# Swapping side chains on a minibinder for a DUF3168 protein

The target was a DUF3168 domain-containing protein from Streptomycetaceae.

Target sequence: MIARLPVTRALAALLAAATGRPCGVGALPRTDAGAPEALPYCVLHPLPWDVQGAPFSDRSEDASALYQAVCVAETTEQAEWLADRVRAAVLERDRVTGRWLHQLDLQPGVTCRGRSIDIDAGTEQAPGDGIVDYMIRFRLDLTSPA

Starting binder: SIDDVIEAIFQRIQFFLLRTHMYFRMKEERARQDGDDDRQYYYHNMAEFFKQLFLFVTRLYEAFKKRRAANEAAQQ

Modelled complex:
């Protein structure tokens, strides 16, 4: 069975490491002192998953894990800069090997067969003063052999 | 097609709801920094309300996409 929390943690860690910017899960990323991290940063929202395959016993499970990444910044340029890095962190492949450039640290026995953009919504001005966000929805195709 | 229009409307609603959630989350944080507990409580509840609406509409959207894919396969 594919657990959701380890996948969410793996993706948030991948984003933070590859972009060099903080990544919160369902909440603003915070310092150890409890204050919000400086902009720009990413907030990752887990979405409802689609689980396929016969449950139980002698069959594999497949899951389509959906995540909404929100790149939060003070300017459109900053938001787009972070969005470019987030897109690359998830989708970029090594030019020589063709493998994903940045690894997901998944549970033993769980593999990611594919990574894609479900929707690239881009940036729109948030209502209010001085905050811009850029929204990208990622899909991870996960499998766990029987 | 009509299905394309419905899909676009779902997407616009989902992103509007998520942006509204993020707006209230940011307002909640400003109220926290200001020490304004009443505004913090109000903004927290609004952020949670729009988050739940966003998740609900996302479930409906995924169900719509599944039905659309099944219908298109059946017409082959």
């Amino acid at each position: 069975m594919i657990a959701r929390l380890p996948v969410t943690r793996a993706l948030a860690a991948l984003l933070a490491a590859a972009t060099g910017r903080p990544c919160g899960v369902g909440a603003l990323p915070r310092t150890d002192a409890g204050a919000p991290e400086a902009l720009p940063y990413c907030v990752l929202h887990p979405l409802p998953w689609d689980v396929q395959g016969a449950p139980f016993s002698d069959r594999s499970e497949d899951a389509s894990a959906l995540y909404q990444a929100v790149c939060v910044a003070e300017t459109t340029e900053q938001a787009e800069w972070l969005a470019d890095r987030v897109r690359a962190a998830v989708l970029e492949r090594d030019r020589v090997t063709g493998r994903w450039l940045h690894q997901l640290d998944l549970q033993p026995g769980v593999t990611c067969r594919g990574r894609s953009i479900d929707i690239d919504a881009g940036t729109e001005q948030a209502p209010g003063d001085g905050i811009v966000d850029y929204m990208i929805r990622f899909r991870l195709d996960l499998t766990s052999p029987a | 097609s009509i299905d394309d229009v419905i899909e676009a409307i779902f997407q616009r609603i989902q992103f509007f709801l998520l942006r509204t959630h993020m707006y209230f989350r940011m307002k909640e944080e400003r109220a926290r920094q200001d020490g304004d507990d009443d505004r913090q409580y109000y903004y927290h509840n609004m952020a949670e309300f729009f988050k739940q609406l966003f998740l609900f509409v996302t479930r409906l959207y995924e169900a719509f996409k599944k039905r659309r894919a099944a219908n298109e396969a059946a017409q082959q």

Every structure and outcome below was computed, and none was measured in a lab.

## E62D

The E62D mutant badly underperformed the starting binder in silico. Glu62, on the binder's second helix, had rested against target Leu66 and formed a salt bridge with Arg139, close to the like-charged Asp118. Aspartate keeps the charge but is one carbon shorter, so reach may have been the problem. The mutant had no reliable pose in which to check this.

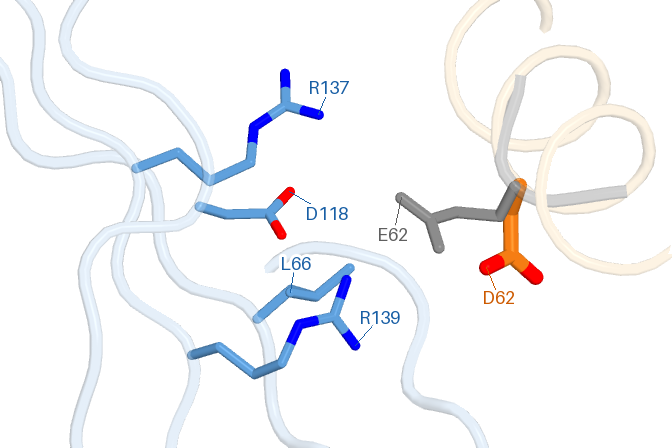
E62D laid onto the parent's pose, with the old side chain gray, the new one orange, and target Leu66, Asp118, Arg137 and Arg139 blue. In every panel, a dashed line is a polar contact in that particular model; a bond that most other predictions lack is treated as absent in the text.

## Q14V

With Q14V, computed binding went down sharply. Gln14, on the first helix, had hydrogen-bonded to target Arg137. Valine is short, cannot make that bond and only grazed the arginine. Binder Glu62 picked up a salt bridge to Arg137, which apparently did not make up for the loss.

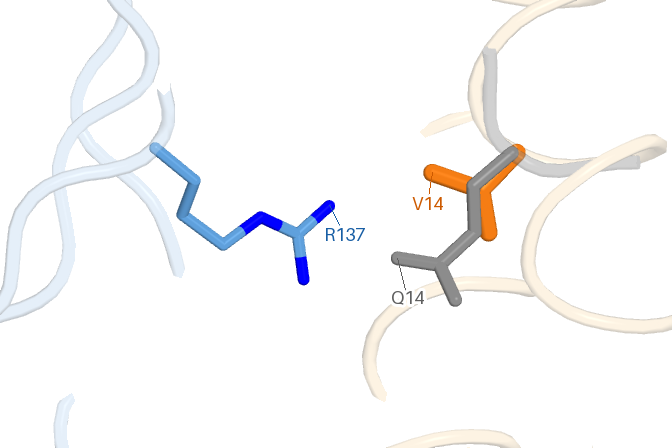
Q14V beside target Arg137.

## L18V, F54N and K66R

Together, L18V, F54N and K66R were predicted to destabilize the complex severely. Binder Leu18 had nestled among the target's strand residues His45, Gln68, Val70 and Met135, while Phe54 lay against Leu47 and Lys66 paired with Asp50. Shrinking two hydrophobic side chains plausibly removed useful packing, but the mutant's placement was uncertain and no single swap could be blamed.

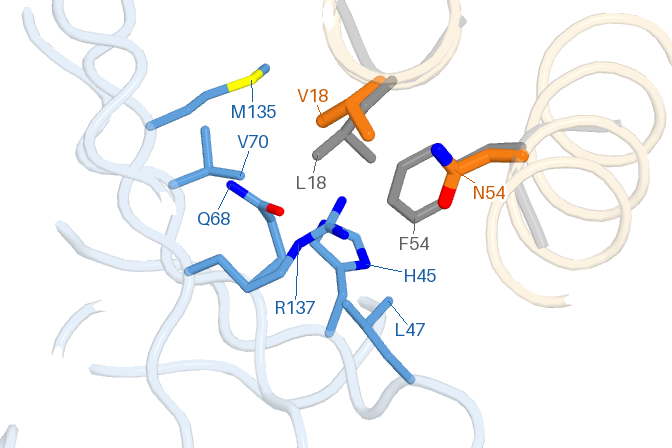
L18V and F54N laid onto the parent's pose, with target His45, Leu47, Gln68, Val70, Met135 and Arg137.

## M26F

The M26F mutant outperformed the starting binder in silico. Met26, on the first helix, had packed only against target Leu28. Phenylalanine kept that contact and also reached Val72 and Ile131, suggesting that a broad ring covered this hydrophobic patch more fully. Elsewhere, binder Arg19 settled against Asp133 and Tyr23 left Pro127. This mutant became the parent sequence.

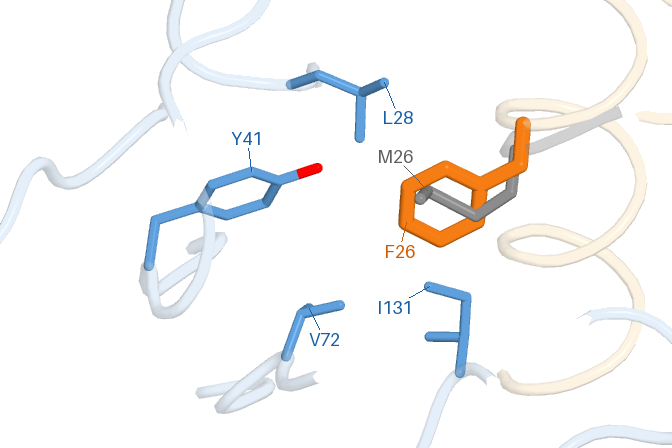
M26F with target Leu28, Tyr41, Val72 and Ile131.

## Q14F, L55A and K66R

Combining Q14F, L55A and K66R gave a mutant far inferior by the score, with no trustworthy pose. Phenylalanine could not supply Gln14's hydrogen bond to target Arg137, a likely cost given the valine result. Binder Leu55 had only skimmed target residues Pro46 to Pro48, and arginine could in principle have kept Lys66's bridge to Asp50, but neither swap was tested alone.

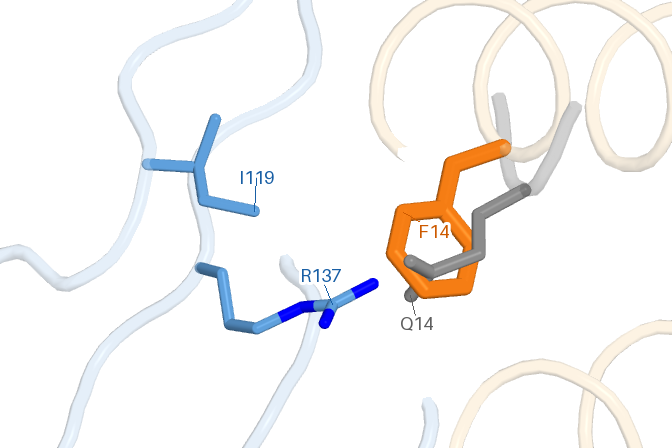
Q14F laid onto the parent's pose, near target Ile119 and Arg137.

## Q14K, R25Y and E29N

Computed binding fell steeply with Q14K, R25Y and E29N. No dependable pose emerged, leaving only the old contacts as clues. Lysine would put a positive charge beside target Arg137, and asparagine would give up Glu29's salt bridge to target Arg30. Binder Arg25 had merely brushed Gly26, so it had less to lose.

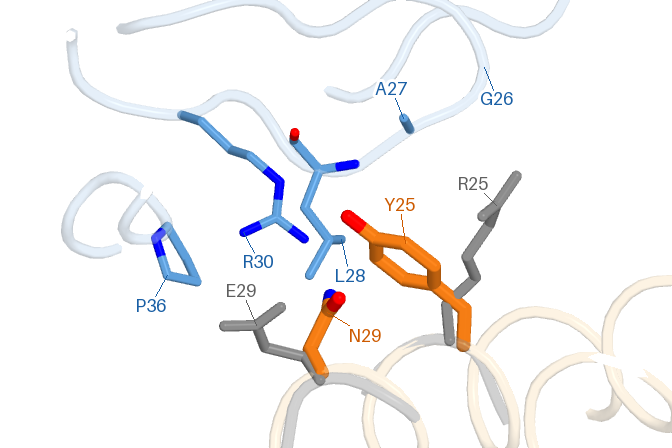
R25Y and E29N laid onto the parent's pose, with target Gly26, Ala27, Leu28, Arg30 and Pro36.

## Y23Q and Y61W

The mutant carrying Y23Q and Y61W underperformed the parent sequence by a wide margin in silico. Binder position 23 touched the target only lightly with either residue. Tyr61 had packed against target Ile119, whereas tryptophan just grazed Arg137, and Gln14's hydrogen bond disappeared as well. The larger ring may have fitted poorly, though Y23Q could also have contributed.

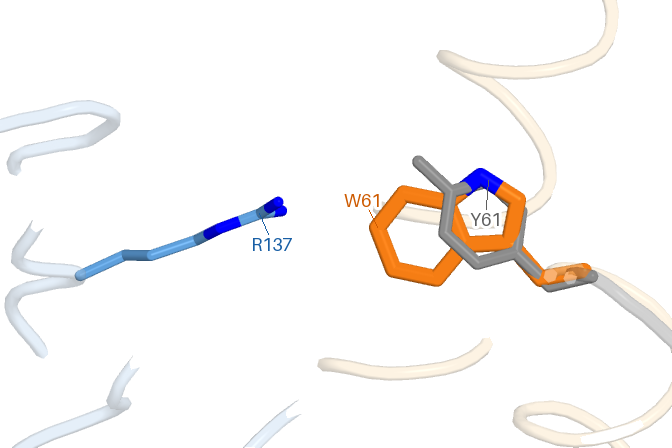
Y61W near target Arg137, with the old binder laid onto the new pose.

## K65H

On its own, K65H was predicted to destabilize the complex greatly. Lys65, on the second helix, had formed a salt bridge with target Asp118 despite the nearby Arg139. Histidine is shorter and mostly uncharged at neutral pH, so it probably could not maintain that pairing. The mutant could not be placed with confidence.

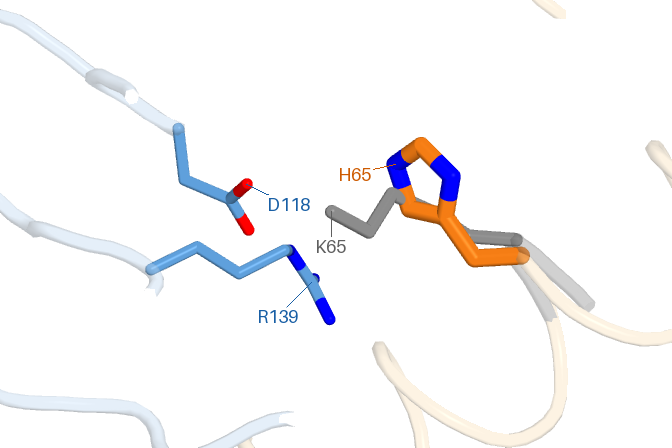
K65H laid onto the parent's pose, with target Asp118 and Arg139.

## L55K, R59Y and K66F

Three second-helix swaps, L55K, R59Y and K66F, sent computed binding far down. None of the new residues held a consistent contact, so Arg59's packing on target Pro48 and Lys66's bridge to Asp50 were gone. Binder Leu18 also lost Val70, and Glu62 lost Leu66. New first-helix contacts, Phe26 with Tyr41 and Lys27 with Asp129, hinted at a shifted binder.

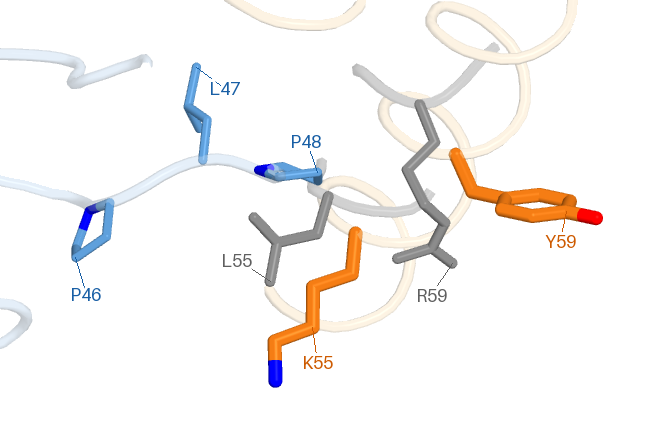
L55K and R59Y beside target Pro46, Leu47 and Pro48.

## L18Y, R32K and L55E

With L18Y, R32K and L55E, the mutant was much inferior by the score. Tyr18 retained target His45, Val70 and Met135 but lost Gln68, while binder Gln14 lost its hydrogen bond and Met22 left Val43. A bulky ring might have disturbed these neighbors, although the swaps were not separated. Lys32 remained near the like-charged target Arg30, and Glu55 scarcely reached His45.

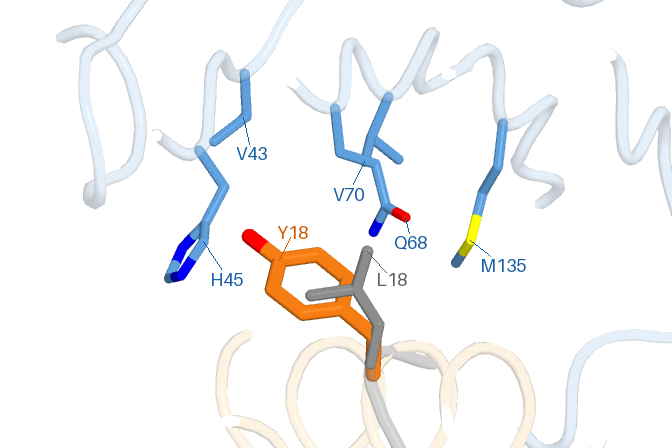
L18Y with target Val43, His45, Gln68, Val70 and Met135.

## Q14R

Q14R was predicted to destabilize the complex heavily, and it yielded no convincing pose. Arginine can donate hydrogen bonds, but its side chain cannot accept one from target Arg137 as glutamine's can, and the two positive charges would repel. A missing acceptor would also explain the other substitutions at this binder position.

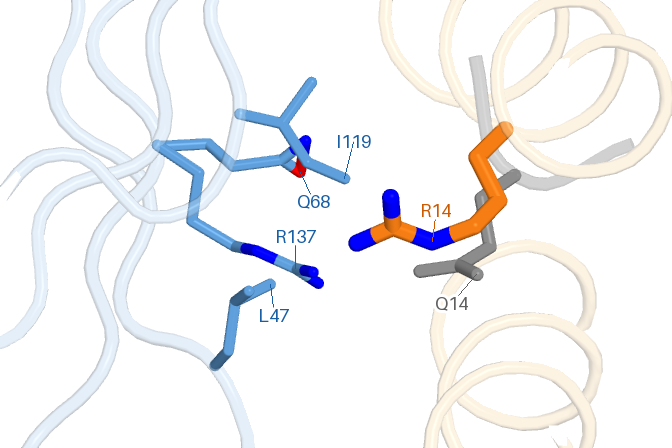
Q14R with target Leu47, Gln68, Ile119 and Arg137.

## E29R

Computed binding dropped a long way with E29R. Binder Glu29 had lain against target Leu28 and Pro36 and formed a salt bridge with Arg30, all in loop regions. Reversing the charge presumably turned attraction into repulsion, especially with binder Arg32 already near Arg30, though the new pose was too uncertain to show it.

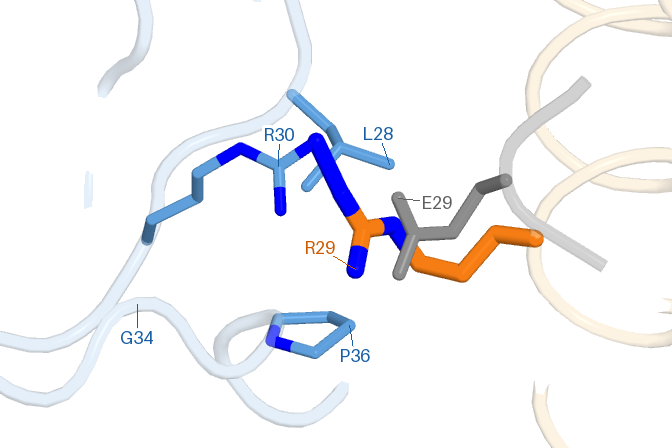
E29R with target Leu28, Arg30, Gly34 and Pro36.

## F15L

The F15L mutant was about level with the parent sequence by the score and was not kept. Binder Phe15 had packed against target Ile119, Ala121 and Met135, and leucine held on to the last two. The ring and its contact with Ile119 therefore seemed dispensable.

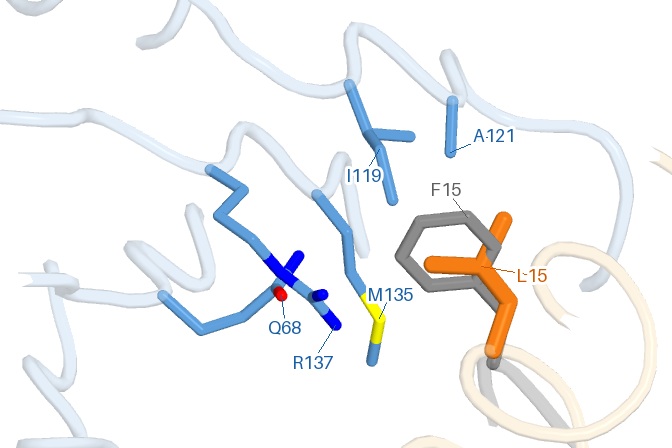
F15L with target Gln68, Ile119, Ala121, Met135 and Arg137.

## F15Q and T58V

Paired, F15Q and T58V were predicted to stabilize the complex. Gln15 kept only target Ala121, while Val58 packed against Leu47 and Pro48 just as threonine had. Trading a hydroxyl for a methyl may have suited that nonpolar loop, but the contacts alone did not explain the gain or show which swap produced it. Both joined M26F in the parent sequence.

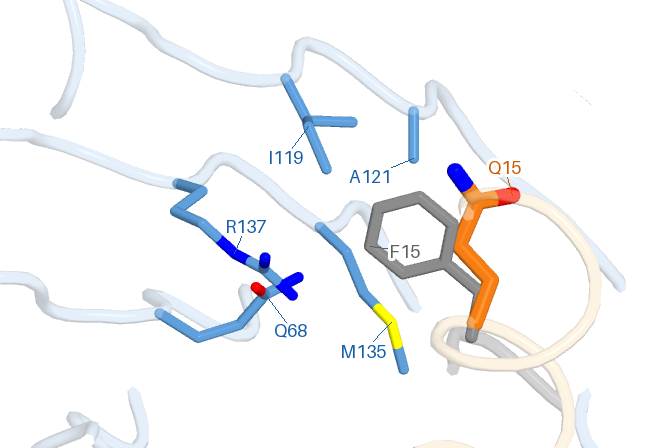
F15Q with target Gln68, Ile119, Ala121, Met135 and Arg137.

## Q11R and Q14F

In silico, the mutant with Q11R and Q14F fell far short of the parent sequence. Binder Gln11 had packed against target Ile119, but arginine made only glancing contact there and at Asp120. Phe14 lay against Ile119 and Arg137, and Phe54 gained Gln68. That added packing apparently could not offset the lost hydrogen bond, the change at position 11, or both.

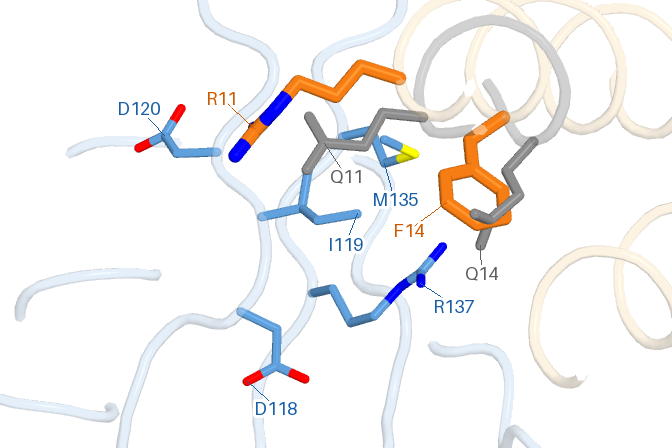
Q14F and Q11R with target Asp118, Ile119, Asp120, Met135 and Arg137.

## Q40E

Q40E left computed binding essentially unchanged and was set aside. Neither residue at this second-helix position made lasting contact with the target, which fitted the flat result. Elsewhere, binder Arg12 gained a salt bridge to Glu124 and Arg25 lost a hydrogen bond to the backbone of Gly26.

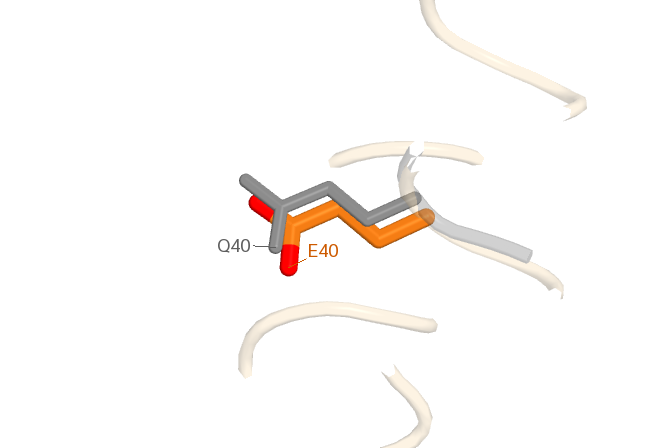
Q40E, with no target residue close enough to be drawn.

## R19K, R25L and R59M

The combination of R19K, R25L and R59M was superior to the parent sequence by the score. Binder Arg19 had formed salt bridges with target Glu124 and Asp133. Lysine bridged Asp129 and Asp133, hydrogen-bonded to the backbone of Ile131 and lay along Glu124 to Ala126, so its compact charged tip may have fitted this acidic loop better.

Leu25 traded arginine's hydrogen bond to the Gly26 backbone for packing on target Leu28, while Met59 loosened the contact with Pro48. Elsewhere, binder Gln15 gained Met135 and Phe54 gained Gln68, but Leu18 lost His45 and Val58 lost Pro48. No swap could be credited alone, and all three entered the parent sequence.

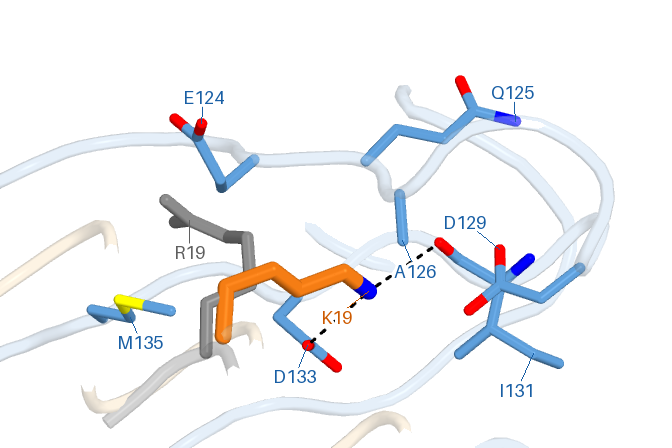
R19K with target Glu124, Gln125, Ala126, Asp129, Ile131, Asp133 and Met135.

## H21S and Y61D

H21S and Y61D together were predicted to destabilize the complex substantially. Serine gave up binder His21's faint contact with target His45. Asp61 lost tyrosine's packing on Ile119 and hardly met Arg137, while Lys65 lost its bridge to Asp118 and sat near the like-charged Arg137. As with tryptophan, leaving Ile119 was a plausible cost, though again a second swap was present.

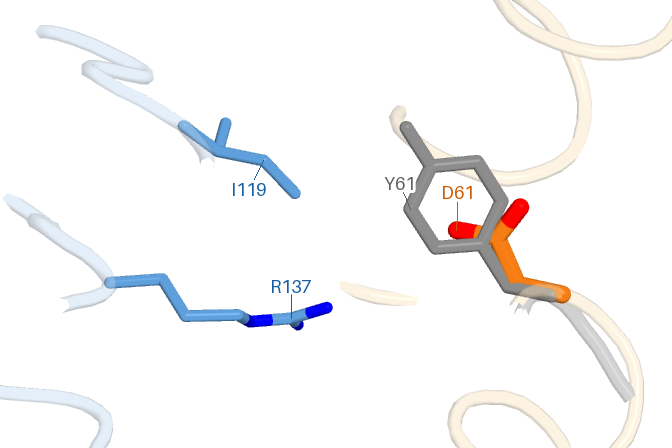
Y61D with target Ile119 and Arg137.

## The final design

The best design carried F15Q, R19K, R25L, M26F, T58V and R59M. It far outperformed the starting binder in silico, and its interface was predicted with confidence.

Final binder: SIDDVIEAIFQRIQQFLLKTHMYFLFKEERARQDGDDDRQYYYHNMAEFFKQLFLFVVMLYEAFKKRRAANEAAQQ

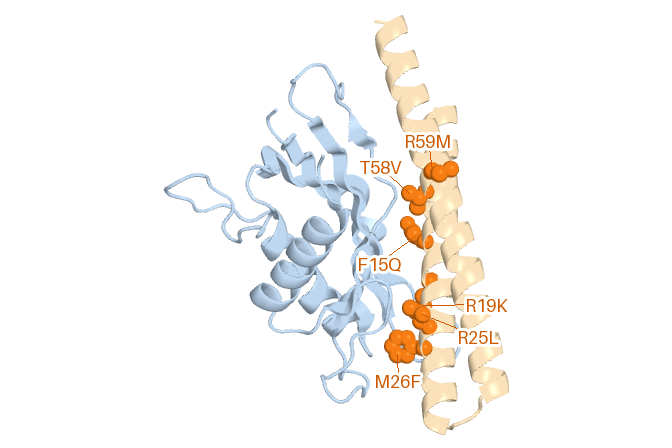
The final complex, with the target pale blue, the binder pale orange and the side chains that differ from the start as orange spheres.

## What this target wants from a binder

The predictions favored a hydrophobic core along the binder's first helix. Leu18 and Met22 covered the target strands around Val43, Val70 and Met135, and Phe26 spanned Leu28, Val72 and Ile131. The ring at position 26 was the only gain traced to a single swap. On the second helix, Phe54 and Val58 met target Leu47, and Tyr61 met Ile119. Mutants that resized Leu18 or replaced Tyr61 fared poorly, though always alongside other swaps.

Around that core, the predictions favored well-matched polar partners: glutamine at binder position 14 for target Arg137, an acid at 29 for Arg30, full-length glutamate at 62 for Arg139, and lysine at 65 for Asp118. Single swaps supported each of these. Lys19 in the target's acidic loop, Leu25 against Leu28 and Lys66 opposite Asp50 had support only from combined swaps.

Binder position 15 tolerated smaller side chains, and position 40 accepted a negative charge. The changes the predictions most clearly argued against were putting a positive charge at 14 or 29, removing the hydrogen-bond acceptor facing Arg137, and shortening or neutralizing the salt-bridging side chains at 62 and 65.